Researcher: The target is an XRE family transcriptional regulator from Haemophilus parahaemolyticus, possibly just one domain of it. A nanobody is designed against a site made of helices and adjoining loops.

Target sequence: MDNLKPNAKEFYNPSPEYISGLIAIIQNKTGFSLAKIDYMLGLSRGTLRNYMRDPQTDERYRPHPYTVQFTLEELIKNLQAEKSE

Starting nanobody: QVQLQESGGGLVQAGGSLRLSCAASGNLSGLIATGWYRQAPGKEREFVAGILRSGGTGYADSVKGRFTISRDNAKNTVYLQMNSLKPEDTAVYYCAVLIRDYDDDNDLGLYWGQGTQVTVSS

Backbone model:
């Protein structure tokens, strides 16, 4: 069965708190602005910010897709594997 | 500018509990989220738990069901209740706040506390 959807439902964490935490780790490690992280992921400026807005009070909130979560998680792994050479 | 002070760390036996506190002072008007992070010796800092301004919470999978983040808005203090502690939870725990950039809503200020040690013995 050929399924083009992500098959990682058990790994998806839809909370804006979680994606905010991933971004904080990246910023701590790199010093990158949020806009730079948007750019690196091929996202338009402001996309990551919308994933971190308050879903109860801000109509600009958008839940992050798993693909964004996965990409940020992989970026962190690469940063944590930093060159030891 | 924002200042954070963690407290509540210490030595505890496996299976035990601790409650960490993160007291915030300064200008929090643009607050997006407060979170707890941890860094074990020789490892990179990792996300543990976070709470949005509205009170929504999120957790790393490794702590879900064992740790609870909460906020007392009157005290500008965020707590991390850590239950069922394991030796692998041993780390320096940091709190951090994400604050909206004054001039650019699409950028962030990030402020860290100095950390509190949690040691879980077997």

Modeller: None of these binders has been made or assayed, so every structure and outcome is a prediction. Numbering is sequential, with no antibody scheme. The nanobody's framework covers the target helix bearing Gly21, Ala24 and Ile25. CDR2 lies near target Glu17, while CDR3 reaches Leu34, Met52 and a group of arginines.

Researcher: How does Arg100Glu in CDR3 fare?

Modeller: It comes out far ahead in the prediction and becomes the parent sequence. Arg100 only grazes target Arg49, whereas Glu100 forms a salt bridge with it. Turning repulsion into attraction probably outweighs the loss of binder Asp105's bridge to target Arg53.

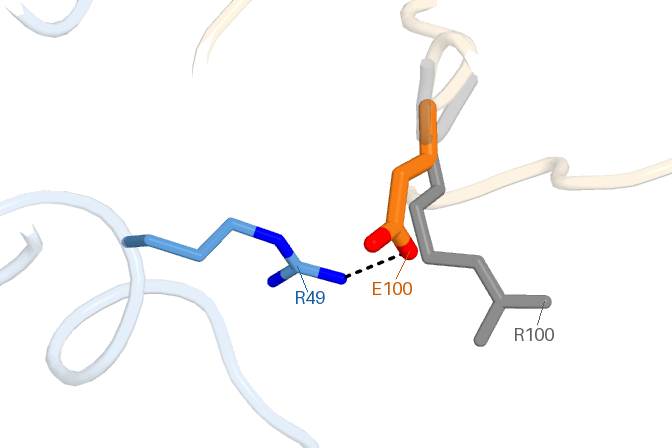
Arg100Glu beside target Arg49, with the old side chain gray, the new one orange and the target residue blue. Here and below, any dashes link polar atoms that lie close in one sampled model; the text follows the consensus of the predictions, so the two can differ.

Researcher: And Gly50Ala in CDR2?

Modeller: That candidate is less likely to bind, by the model. Glycine hardly meets target Glu17, while alanine rests against it. The added methyl may crowd the glutamate.

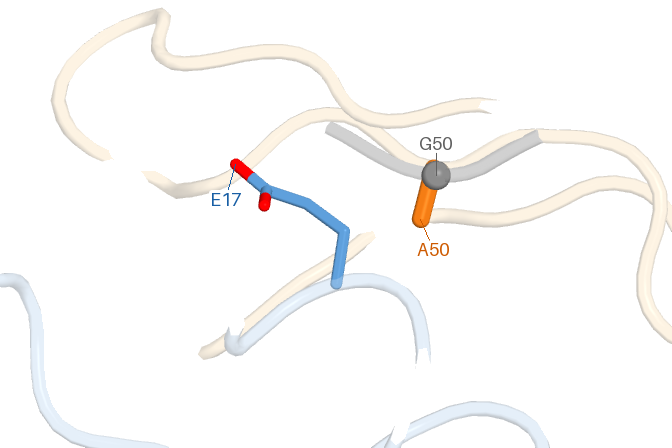
Gly50Ala beside target Glu17.

Researcher: What about Asn106Ser in CDR3?

Modeller: The prediction is about level, so the parent sequence stays. Asparagine's contacts are faint, while serine makes a backbone hydrogen bond with target Leu34, touches Ala35 and hydrogen-bonds to Arg45. These bring no evident advantage.

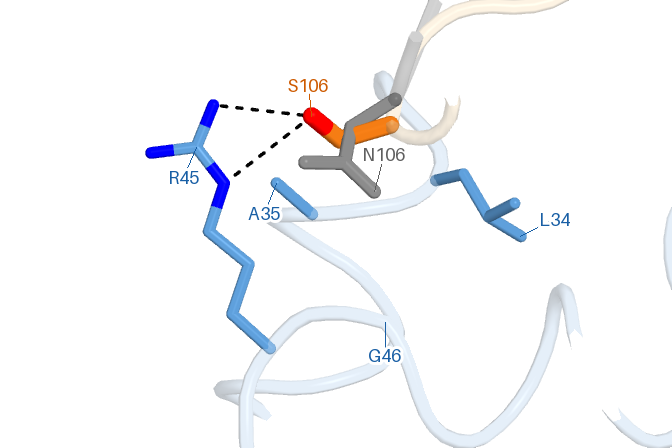
Asn106Ser with target Leu34, Ala35, Arg45 and Gly46.

Researcher: What does Gly56Ser do in CDR2?

Modeller: By the model it is far more likely to bind, and it is carried forward. Glycine merely skims target Glu17; serine hydrogen-bonds to it. A small hydroxyl donor plausibly suits that carboxylate.

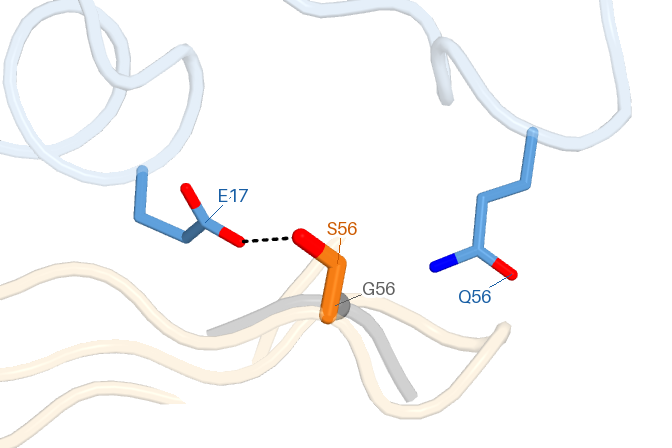
Gly56Ser with target Glu17 and Gln56.

Researcher: And Leu108Ala in CDR3?

Modeller: It falls far behind in the prediction. Alanine keeps the backbone hydrogen bond to target Gln27 but loses leucine's contact with Leu34 and Met52. It is probably too short to cover that hydrophobic patch.

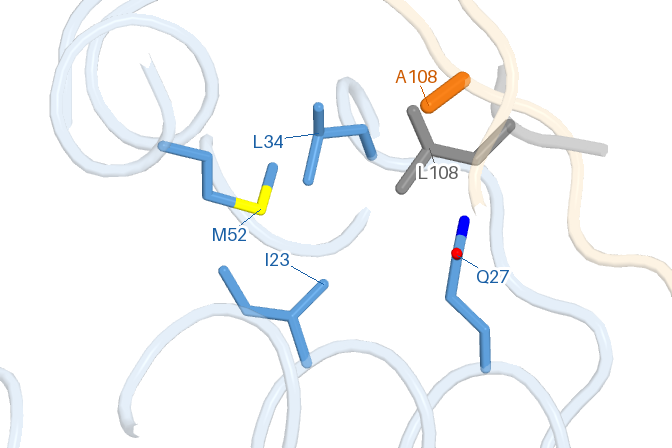
Leu108Ala with target Ile23, Gln27, Leu34 and Met52.

Researcher: What about Leu108Gln?

Modeller: This candidate is also far less likely to bind, by the model. Glutamine keeps none of leucine's contacts and finds no lasting partner. It has the length, but its polar amide seems ill suited to the patch.

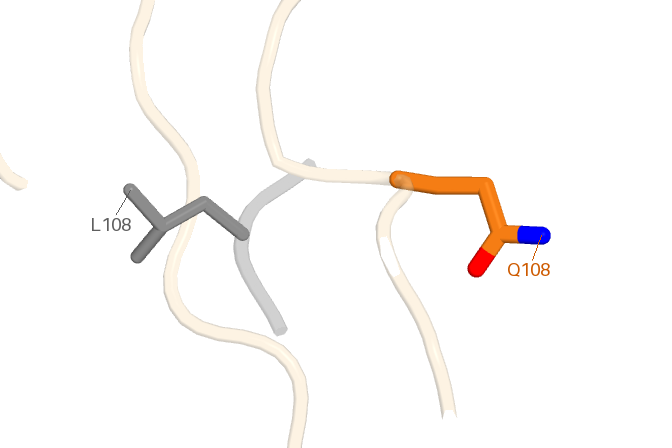
Leu108Gln, with the old binder laid onto the new pose and no target residue near enough to draw.

Researcher: How does Leu52Ser/Arg53Ser/Leu98Thr/Asn106Asp, across CDR2 and CDR3, compare?

Modeller: It comes out behind in the prediction. Asp106 gains a salt bridge with target Arg45 but loses the backbone bond to Leu34 that asparagine makes in this parent sequence. Ser52 loosens leucine's contact with target Glu17 and Asp54, Ser53 loses a faint touch on Asp54, and Thr98 leaves Ser20 and Ala24. Lost packing may outweigh the bridge, though no replacement is isolated.

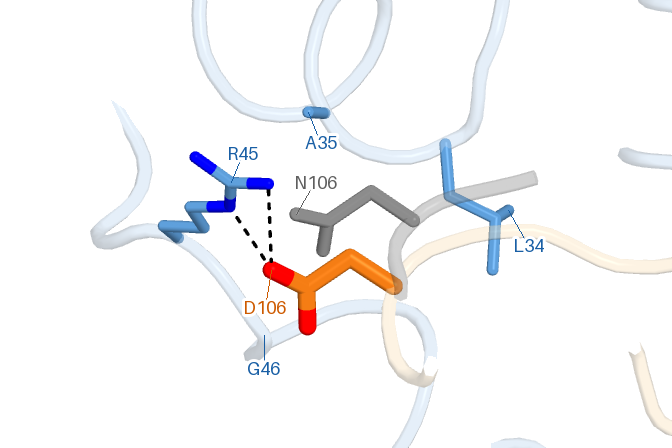
Asn106Asp with target Leu34, Ala35, Arg45 and Gly46.

Researcher: And Gly58Asn in CDR2?

Modeller: The prediction puts it far behind. Glycine lightly brushes target Ser15 and Glu17. Asparagine hydrogen-bonds to Asn13 and Glu17, but the nanobody shifts, and its framework Tyr37 loses target Ala24 and Ile25. Accommodating the side chain seems to cost packing along the helix.

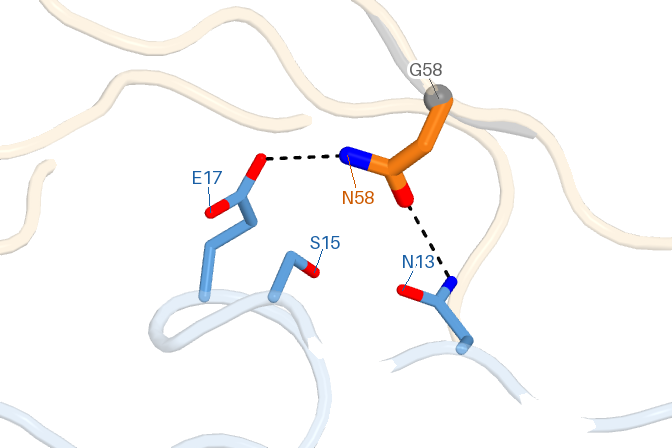
Gly58Asn with target Asn13, Ser15 and Glu17, the old binder laid onto the new pose.

Researcher: What happens with Leu108Thr?

Modeller: Binding is less likely, by the model. Threonine hydrogen-bonds to target Gln27 but gives up Leu34 and Met52, again suggesting that leucine's value lies in its nonpolar reach.

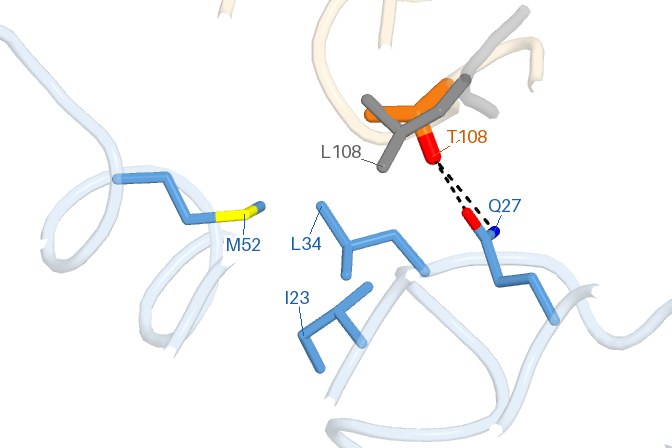
Leu108Thr with target Ile23, Gln27, Leu34 and Met52.

Researcher: And Gly50Lys?

Modeller: It lands far behind in the prediction. Glycine sits at the edge of target Glu17, which might seem to invite a positive charge, but the lysine candidate cannot be placed reliably. With no contacts to interpret, crowding is only a guess.

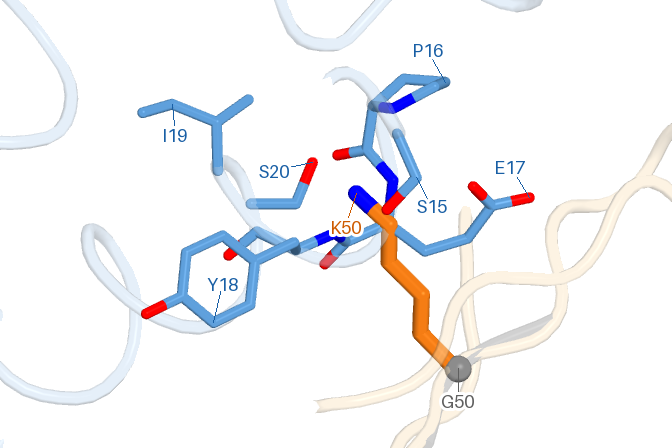
Gly50Lys laid onto the earlier design's pose, with target Ser15 through Ser20.

Researcher: How about Ser56Phe?

Modeller: The model makes it far less likely to bind. The ring lies against target Pro16, Glu17 and Pro55, but serine's hydrogen bond to Glu17 disappears, as does binder Ser54's backbone bond to target Asp54. Nonpolar bulk appears a poor substitute.

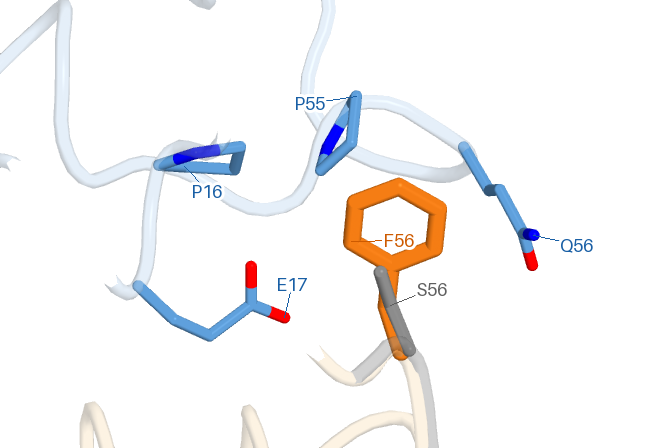
Ser56Phe with target Pro16, Glu17, Pro55 and Gln56.

Researcher: What about Ala33Thr/Leu52Ser/Tyr102Glu/Leu110Asn, spanning all the CDRs?

Modeller: It comes out ahead in the prediction and becomes the parent sequence. Leu110 rests against target Ala24, Gln27 and Asn28; Asn110 keeps Gln27 and hydrogen-bonds to Ala24's backbone. Thr33 gains faint contact with target Glu17 and Ser20, Ser52 gives up leucine's packing, and position 102 has no stable partner either way. Binder Asp105 gains bridges to target Arg53 and Arg60, though binder Ser54, Thr57 and Leu108 lose backbone bonds. The new polar contacts may help, but no single replacement can take the credit.

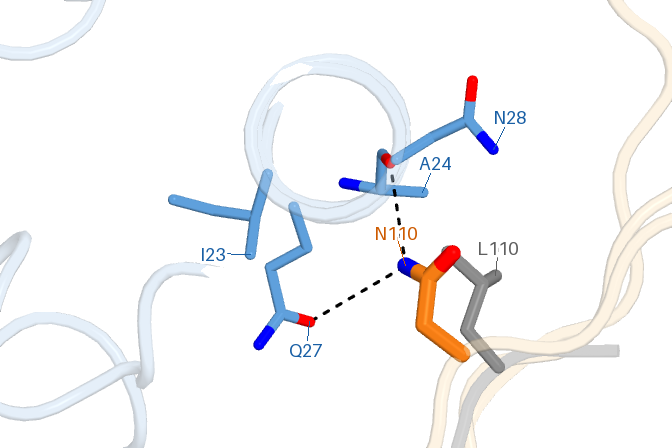
Leu110Asn with target Ile23, Ala24, Gln27 and Asn28.

Researcher: And Leu98Val/Asp104Gly/Asn106Leu/Leu108Trp in CDR3?

Modeller: This candidate is less likely to bind, by the model. Trp108 leaves target Leu34 and spreads over Ser20, Ile23, Gln27 and Met52, while Leu106 keeps target Arg49 and adds Leu34. However, Val98 scarcely reaches target Ser20 and Ala24, Gly104 loses the Arg45 bridge, and binder Asp105 loses its arginine partners. The added nonpolar contact probably cannot repay the lost charge pairing.

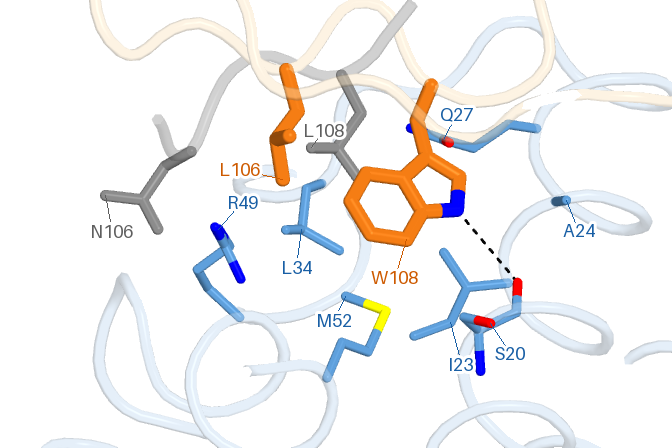
Leu108Trp/Asn106Leu with target Ser20, Ile23, Gln27, Leu34, Arg49 and Met52.

Researcher: What does Gly50His do?

Modeller: It trails far behind in the prediction. Histidine turns glycine's faint contact with target Glu17 into packing and a hydrogen bond, but framework Phe47 loses Glu17 and Tyr18. Together with alanine and lysine, this suggests there is little room for a side chain.

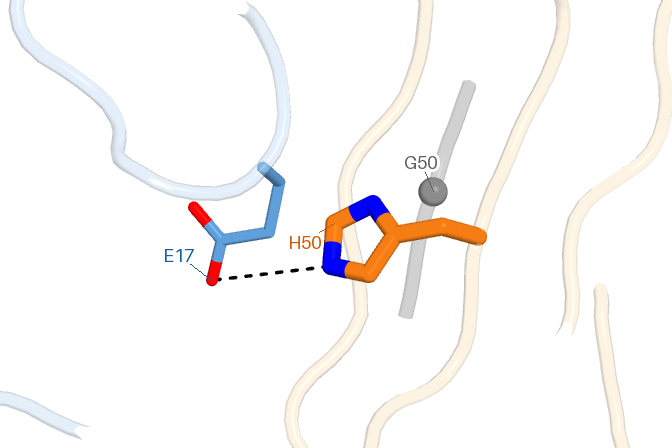
Gly50His beside target Glu17.

Researcher: How does Thr33Asp/Ile51Tyr/Asp105Leu/Asn106His fare?

Modeller: By the model, binding is far less likely. The nanobody moves, and none of the new residues holds a contact. The light touches of Thr33 in CDR1 and Ile51 in CDR2 vanish, along with Asn106's contact with target Arg49 and Asp105's links to Arg49, Arg53 and Arg60. Removing that aspartate is a plausible cause, but is not isolated.

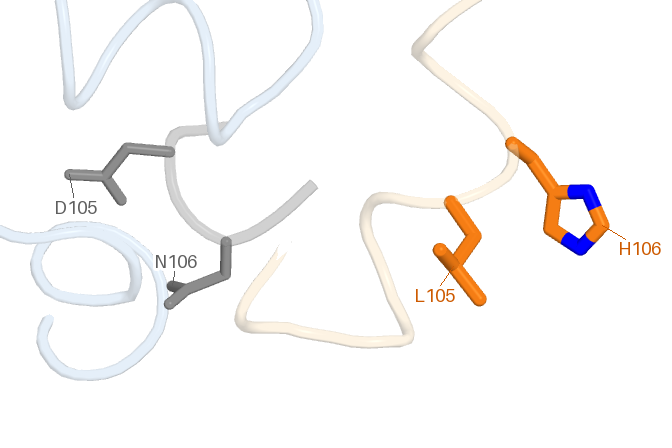
Asn106His/Asp105Leu, with the old binder laid onto the new pose and no target residue near enough to draw.

Researcher: And Ser56Phe/Leu98Ile/Glu100Ser/Asn106Asp?

Modeller: It comes out behind in the prediction. Ile98 keeps target Ser20 and Ala24 and adds Met52, while Phe56 trades the Glu17 hydrogen bond for contact with target Gln56. Ser100 loses the bridge to target Arg49, Asp106 leaves that arginine too, and binder Asp104 loses target Arg45. The missing polar links probably contribute together.

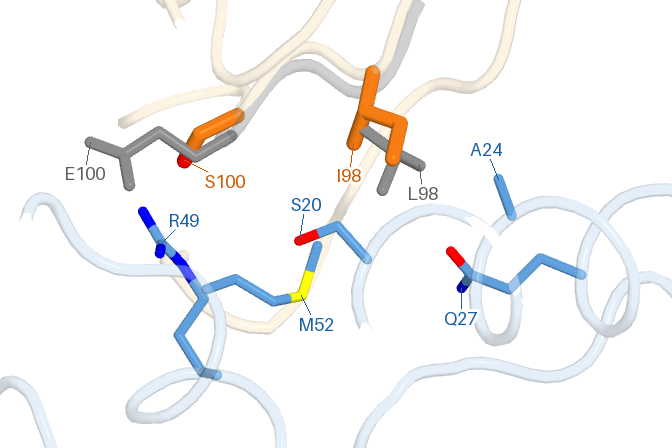
Leu98Ile/Glu100Ser with target Ser20, Ala24, Gln27, Arg49 and Met52.

Researcher: Which design leads overall?

Modeller: The one carrying Ala33Thr/Leu52Ser/Gly56Ser/Arg100Glu/Tyr102Glu/Leu110Asn, which comes out far ahead of the start in the prediction, with a confidently modelled interface.

Final sequence: QVQLQESGGGLVQAGGSLRLSCAASGNLSGLITTGWYRQAPGKEREFVAGISRSGSTGYADSVKGRFTISRDNAKNTVYLQMNSLKPEDTAVYYCAVLIEDEDDDNDLGNYWGQGTQVTVSS

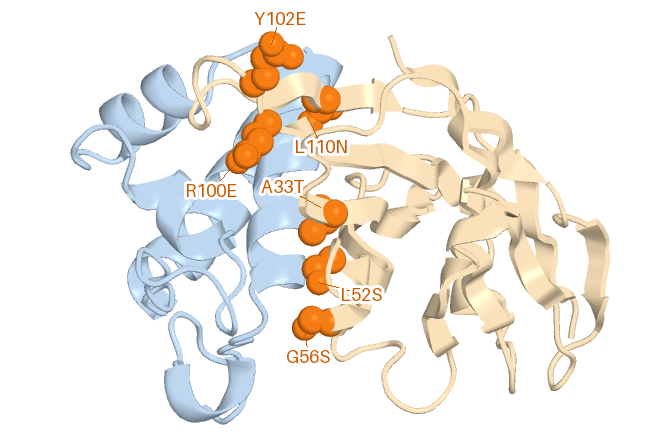
The final complex, with the target pale blue, the binder pale orange and side chains that differ from the start as orange spheres.

Researcher: What does this target want from a binder?

Modeller: The predictions favor acidic CDR3 residues facing the target's arginines: Glu100 for Arg49, Asp104 for Arg45, and Asp105 for Arg53 and Arg60, although only Glu100 is assessed alone. They also favor a small donor, Ser56, beside target Glu17, and hydrophobic Leu108 over Leu34 and Met52. Binder Tyr37, Phe47, Leu98 and Trp112 supply nonpolar cover for the target helix, with Asn110 bonding to its backbone.

They disfavor side chains at binder Gly50, asparagine at Gly58, an aromatic ring at 56, and short or polar residues at 108. An extra hydrogen bond seems a poor bargain when it pulls the framework away from the helix.